The acyl carrier protein of Coscinodiscophyceae, a member of the family that carries growing acyl chains in fatty acid synthesis, sets a binder a two-sided problem. Its site offers leucine, valine, methionine and isoleucine side chains, which reward nonpolar contact, but aspartates and glutamates crowd around them. A binder has to cover the greasy patch and also answer the negative charge. Everything said here about structure and binding is computed from predicted models; none of it is measured.

Target sequence: MKSLFLAALVGSASAFAPSRPAFASRSTSLFMAEGVEERVRELVKSQLNPDGDFEDSASFMDDLGADSLDAVELIMSLEEEFEIEIPDDEVEGITTVQAAIDFVKGKQ
Starting binder sequence: SKSSSSGGDREIALELLFALRRLINAARRAKANGGSKEAREKIKEIKRAFEDEKDDYEEVAKKNPKIKKRVKVLEDLLA

Computed backbone of the complex, before any changes:
């Protein structure tokens, strides 16, 4: 009478498909910043109505045809759109699309 | 003696837009304080400053739709 049951079964199909949320550190926090760049670009288009596409390095006054009044209105539109306050000493530094993006990202 | 006359109107509009921006931001900040005594006193100061220059704002707003929008924003904040 021999009934040895070999159950040396290690057959663990470890499912490696679900990457652990340990990658959550990769930019889930950037989800709140996602879309800031597009929203700022759309605001610039809407306010300044430039002749064509522009790069984020574009200067509002030098490249996009804004005058001083347009630049201030753009600043106020950023403050309204993102519900932020841009201090007077920071307003001088927001002369390009990229600077606007960076400031908004720094606030949120 | 340059007789470029439209430059003065633009400078006036720019100065008033800066003033509007200051008042709007101050009103937003005061409202964020949740109705403290200091916030209510600040709102009174903002209302007074706006009323002092209201005719100038309205005159410029007729020529500048974006300025007209900002005047309305401030009025809503002060209501």
């Amino acid at each position: 009478m021999k009934s040895l049951f070999l159950a040396a079964l290690v057959g663990s199909a470890s499912a490696f498909a679900p990457s652990r949320p340990a990658f959550a550190s990769r930019s889930t926090s950037l989800f709140m910043a996602e879309g800031v760049e597009e929203r700022v670009r759309e605001l610039v288009k809407s306010q300044l109505n430039p002749d064509g596409d522009f790069e984020d390095s574009a200067s509002f006054m030098d490249d996009l045809g804004a005058d001083s009044l347009d630049a201030v209105e753009l600043i106020m539109s950023l403050e309204e759109e993102f519900e932020i306050e841009i201090p007077d000493d920071e307003v001088e530094g927001i002369t390009t699309v990229q600077a606007a993006i960076d400031f908004v990202k720094g606030k949120q | 003696s340059k007789s470029s006359s439209s430059g003065g109107d633009r400078e006036i509009a720019l100065e008033l837009l800066f003033a509007l921006r200051r008042l709007i931001n101050a009103a937003r900040r005061a409202k964020a304080n949740g109705g403290s005594k200091e916030a209510r006193e600040k709102i009174k100061e903002i209302k007074r400053a706006f009323e002092d220059e209201k005719d100038d704002y309205e005159e410029v707003a007729k020529k500048n739709p974006k300025i007209k929008k900002r005047v309305k924003v401030l009025e809503d904040l002060l209501a």

In the starting model, the binder's helix 1 does most of the work. Its A13, L14, L17 and F18 cover the target's L69, V72 and M76, while R10 pairs with D67, R21 with E79 and D88, and R29 with E85. N25 hydrogen-bonds to E79. From helix 3, K66 lies against E73, and R70 reaches M76, S77 and E80. This is the first baseline.

Per the model, the candidate carrying S6A and L74V probably leaves recognition of the target about as it was, and the baseline stays. Binder residue 6 sits in a loop and 74 on helix 3. Neither touches the target steadily before or after, so small nonpolar replacements there probably have little to disturb.

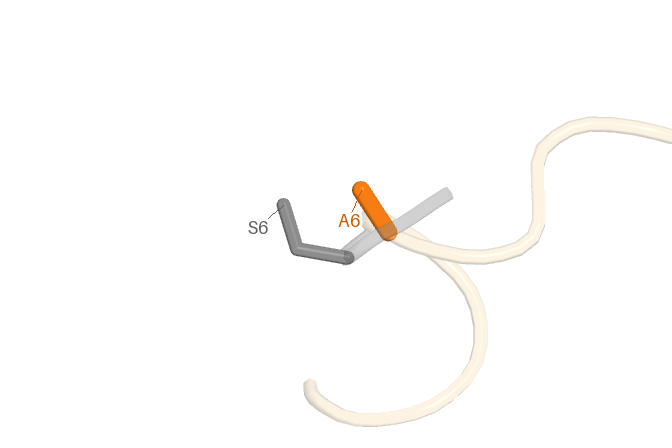
Close-up of S6A, old side chain gray and new one orange, with the old binder laid onto the new pose; target residues would be blue, but none is close enough to be drawn. In every panel, a dashed line is a polar contact in that particular model; the description keeps to bonds found in a majority of the models.

Entry for R10E, R21L, N25R and I67Q: relative to the baseline, predicted binding deteriorates sharply, and the candidate is dropped. The old R10 pairs with the target's D67, and the old R21 with E79 and D88. The model finds no reliable placement for the new complex, so its contacts cannot be read. Losing two positive charges opposite acids is a likely contributor, though four substitutions arrive together.

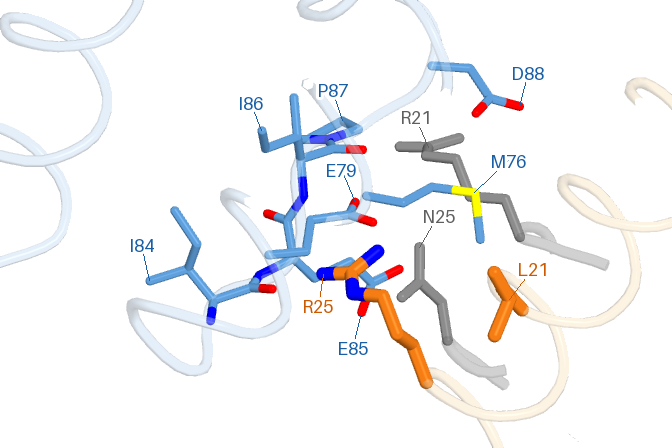
Close-up of R21L and N25R, the variant laid onto the earlier design's pose, with target residues M76, E79, I84, E85, I86, P87 and D88.

F18Y with R21E is expected to weaken binding severely, so the baseline stands. In it, F18 rests on the target's V72, while R21 pairs with E79 and D88 and hydrogen-bonds to the backbone of I86. Again no trustworthy pose emerges. R21E puts a negative charge where the target is already negative, which probably hurts; the share due to F18Y is unknown.

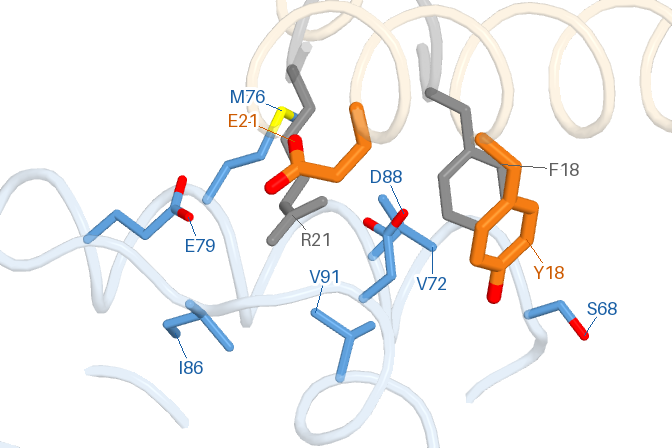
Close-up of R21E and F18Y, with target residues S68, V72, M76, E79, I86, D88 and V91.

Tried F18L, A39G, K66G and R70N together; binding to the target rises, per model, and this candidate becomes the baseline. L18 still covers the target's V72. G66 keeps only a faint contact with E73, and N70 keeps M76 but gives up S77 and the salt bridge with E80. Residue 39, on helix 2, touches nothing steadily. Elsewhere, the binder's R10 adds a salt bridge with D70, which may offset some of the loss. Which substitution helps is not resolved.

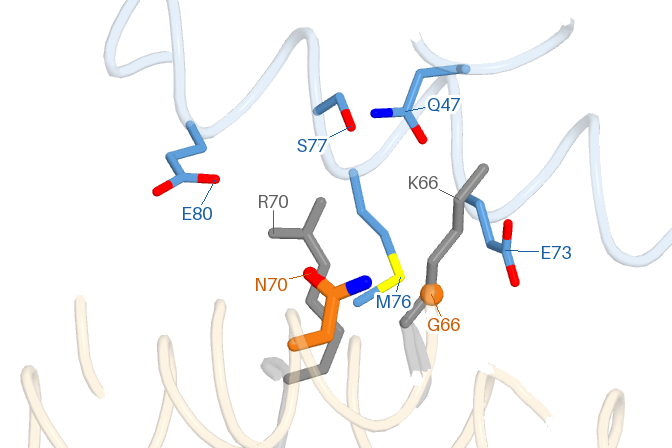
Close-up of R70N and K66G, with target residues Q47, E73, M76, S77 and E80.

Once L16A and N25H are considered, binding is expected to increase relative to the baseline, and the pair is carried forward. A16, like L16, has no steady target contact. On the same helix, N25 touches only E85 in the current baseline, whereas H25 touches both E79 and E85 and hydrogen-bonds to E79. A larger polar ring probably suits this acidic edge, although the pose also shifts and L16A may contribute.

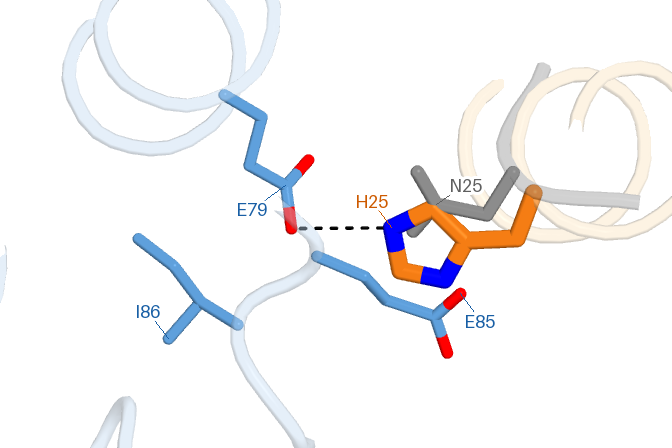
Close-up of N25H, with target residues E79, E85 and I86.

Per the model, L20F, I24S and N70D together probably impair recognition of the target badly, and the baseline is kept. L20 and I24, on helix 1, only graze the target's M76; N70, on helix 3, rests on it more firmly. The new complex has no dependable pose. N70D adds negative charge near an acidic surface, a plausible but unisolated cause.

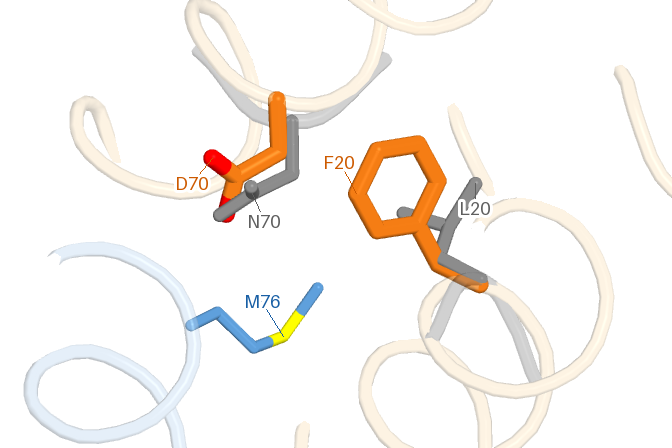
Close-up of N70D and L20F, the variant laid onto the earlier design's pose, with target residue M76.

Entry for R28E and N70H: relative to the baseline, predicted binding deteriorates by a wide margin, and neither is carried forward. R28 lightly touches the target's E79, E80 and I84, and E28 loses them all; like charges probably repel here. H70 still covers M76, but the pose shifts. The binder's R10 loses L69, H25 loses its packing against E79, and K69 loses a hydrogen bond to S77.

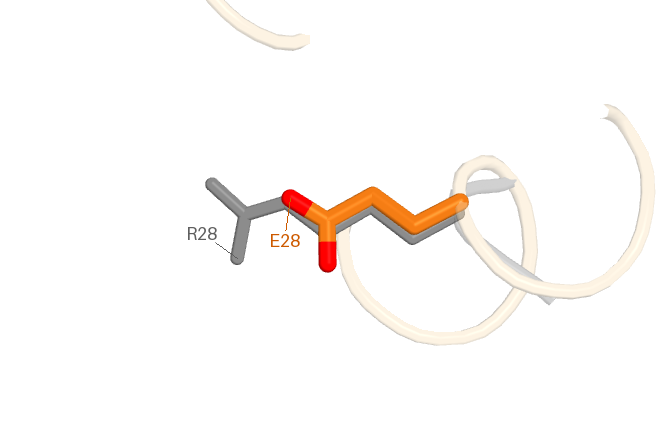
Close-up of R28E, the old binder laid onto the new pose, with no target residue close enough to be drawn.

R29Y with G66Y is expected to weaken binding plainly, and the baseline remains. Y29 loses the salt bridge that R29 makes with the target's E85, a probable cost of removing positive charge. Y66, by contrast, gains contact with E73 and M76 and hydrogen bonds to S77 and to the backbone of E73 and S77. Meanwhile H25 loses its packing on E79, K69 its hydrogen bond to S77, and N70 its hold on M76. New contacts at one position do not guarantee a better predicted whole.

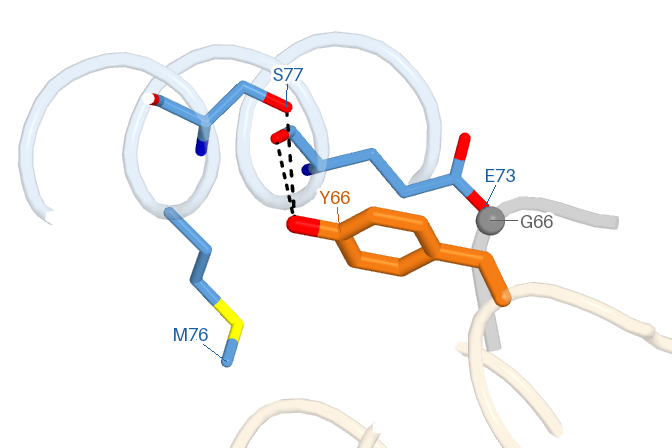
Close-up of G66Y, with target residues E73, M76 and S77.

Tried E45A, K62R, N70Q and V71A; binding to the target drops, per model, and the baseline is retained. Q70 covers the target's M76 just as N70 does, and the other three positions lack steady target contact before and after. The pose moves and the binder's K69 loses its hydrogen bond to S77, but these contacts do not fully explain the result.

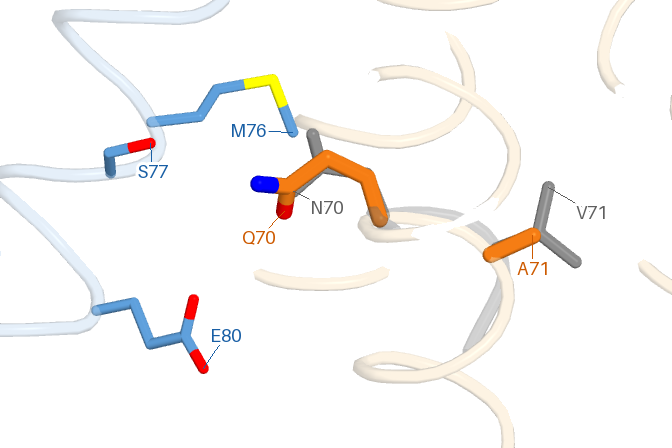
Close-up of N70Q and V71A, with target residues M76, S77 and E80.

Once L14Y, L17F, L18Y and I67L are considered, binding is expected to decrease greatly relative to the baseline, which stays in place. Y14 and F17 keep every listed contact of the leucines they replace, and Y18 adds packing and a hydrogen bond to the target's D88. L67 loses a faint touch on E73, and K69 loses S77. R21 gains packing on E79, and R22 a salt bridge with D88. The contact list does not explain so large a fall; bulky rings may simply fit this patch less well.

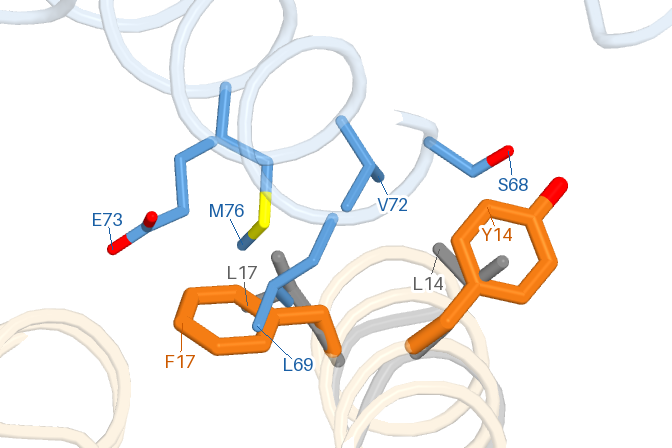
Close-up of L17F and L14Y, the old binder laid onto the new pose, with target residues S68, L69, V72, E73 and M76.

Per the model, L14I and L17V probably impair recognition of the target severely, so both leucines remain in the baseline. I14 keeps the target's L69 but loses S68 and V72; V17 keeps L69 and V72 but loses E73 and M76. The binder's I67 gains packing on L69 and a hydrogen bond from its backbone to E73. The changed side-chain shapes probably cover the patch less completely.

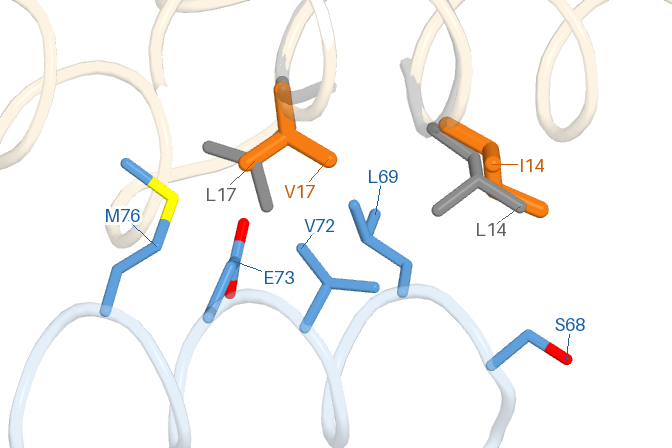
Close-up of L17V and L14I, with target residues S68, L69, V72, E73 and M76.

Entry for R10K, A13E, L17V and R21H: relative to the baseline, predicted binding deteriorates heavily, and none is kept. K10 holds the target's D67 but loses D70 and L69. E13 still touches L69, now with a negative charge. V17 again loses E73 and M76. H21 keeps hydrogen bonds to E79, D88 and the backbone of I86, but not R21's salt bridges. R22 gains one with D88, while L14 loses L69. Weaker charge pairing is a likely part of the fall, though the shares cannot be separated.

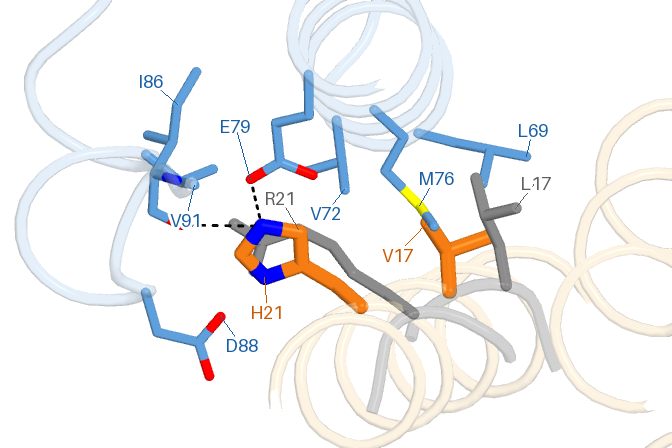
Close-up of R21H and L17V, with target residues L69, V72, M76, E79, I86, D88 and V91.

L14K with L18A is expected to weaken binding drastically, and the baseline holds. K14 keeps only the target's S68, losing L69 and V72, and A18 loses V72 altogether. A charged chain and a very short one probably leave the nonpolar patch poorly covered.

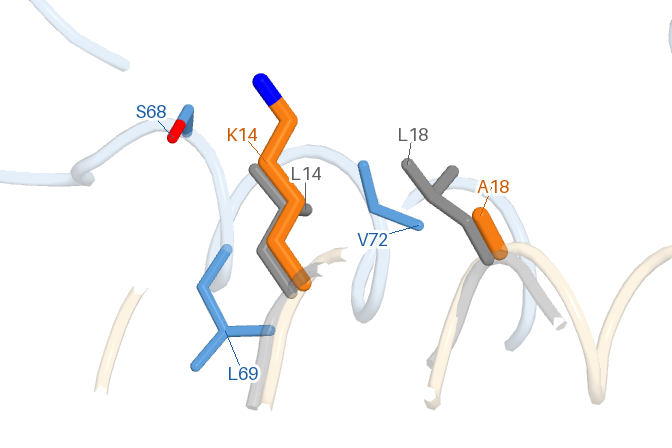
Close-up of L14K and L18A, with target residues S68, L69 and V72.

Tried L14R, L20M and V73I; binding to the target drops steeply, per model, and the baseline is unchanged. R14 still touches the target's S68, L69 and V72, and I73 turns a faint contact with E80 into a firm one. M20 loses its light touch on M76, and L17 loses L69. Burying a charge against nonpolar neighbors is probably costly even when the contacts persist.

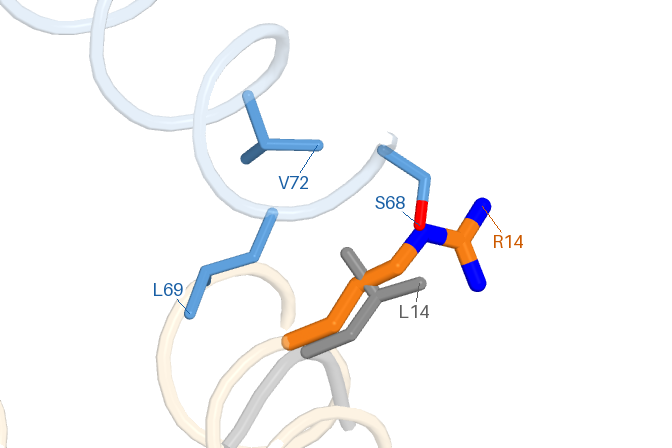
Close-up of L14R, with target residues S68, L69 and V72.

Once L17F, L18F and R21H are considered, binding is expected to fall far below the baseline, which is kept. L17 covers the target's L69, V72, E73 and M76, L18 covers V72, and R21 pairs with E79 and D88. The new complex has no reliable pose to compare. L18F restores the starting side chain, so the company it keeps may matter; weaker charge at 21 is another possible factor.

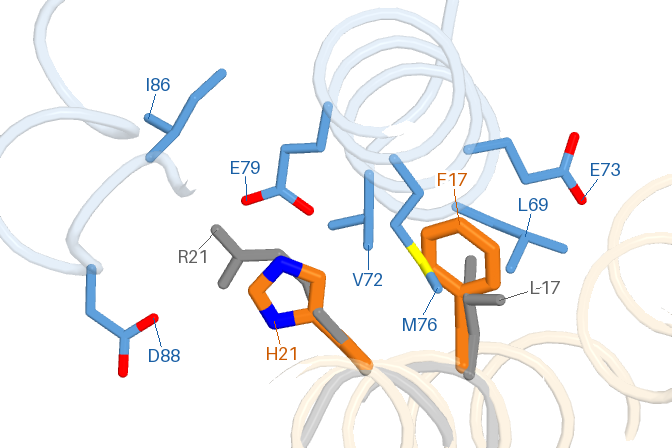
Close-up of R21H and L17F, the variant laid onto the earlier design's pose, with target residues L69, V72, E73, M76, E79, I86 and D88.

Per the model, K2P, N64F and V73I together probably enhance recognition of the target, and the candidate becomes the baseline. P2, in a loop, has no steady target contact, nor did K2. F64, also in a loop, settles on the target's L69, which N64 only grazes, and I73, on helix 3, lies against E80 more firmly than V73. Added nonpolar surface probably helps, but the three substitutions are not separated.

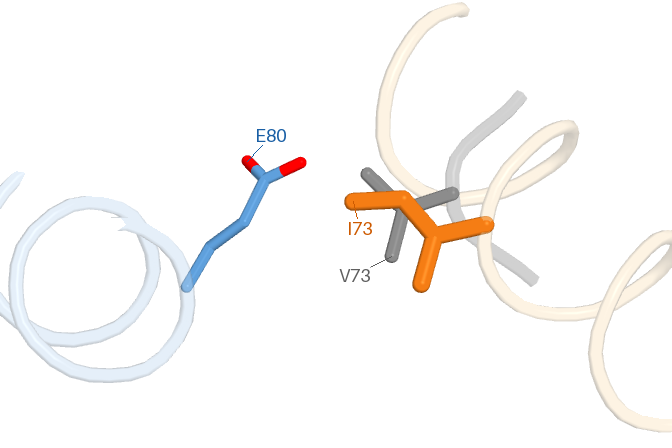
Close-up of V73I, with target residue E80.

That last candidate is the overall best, predicted to bind far better than the start, with a confidently modeled interface.

Final binder sequence: SPSSSSGGDREIALEALLALRRLIHAARRAKANGGSKEGREKIKEIKRAFEDEKDDYEEVAKKFPGIKKNVKILEDLLA

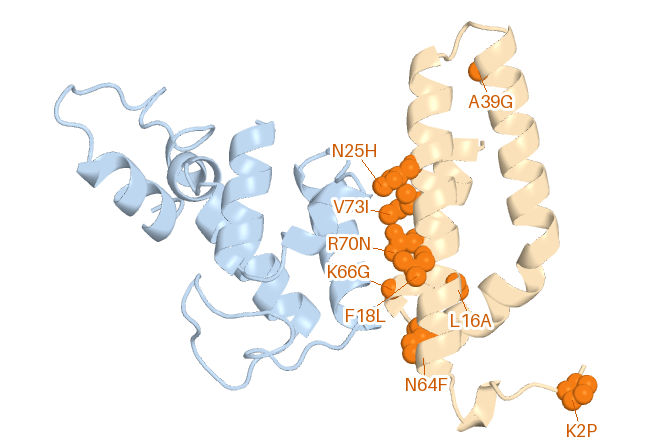
The whole final complex, target pale blue and binder pale orange, with side chains that differ from the start shown as orange spheres.

What the predictions favor is a helix with a nonpolar center and a positive rim. Leucines at 14, 17 and 18 cover the target's L69, V72 and M76. Every replacement tried at 14 (Y, I, K, R) or 17 (F, V) comes in a candidate that falls sharply, as do Y and A at 18. Small A13 fits beside L69. Arginine is favored at 10, facing D67 and D70, at 21, facing E79 and D88, and at 29, facing E85; histidine at 25 suits E79 and E85. Acidic side chains at 10, 13, 21, 28 or 70 appear only in candidates that fall sharply, so added negative charge is best avoided. At 70, asparagine sits in the best design, while D, H and Q all accompany losses. F64 and I73 look useful at the edge, yet V73I also appears in a losing candidate, so it cannot rescue a disturbed center. Because every candidate combines substitutions, these remain leanings about positions, not proofs about single residues.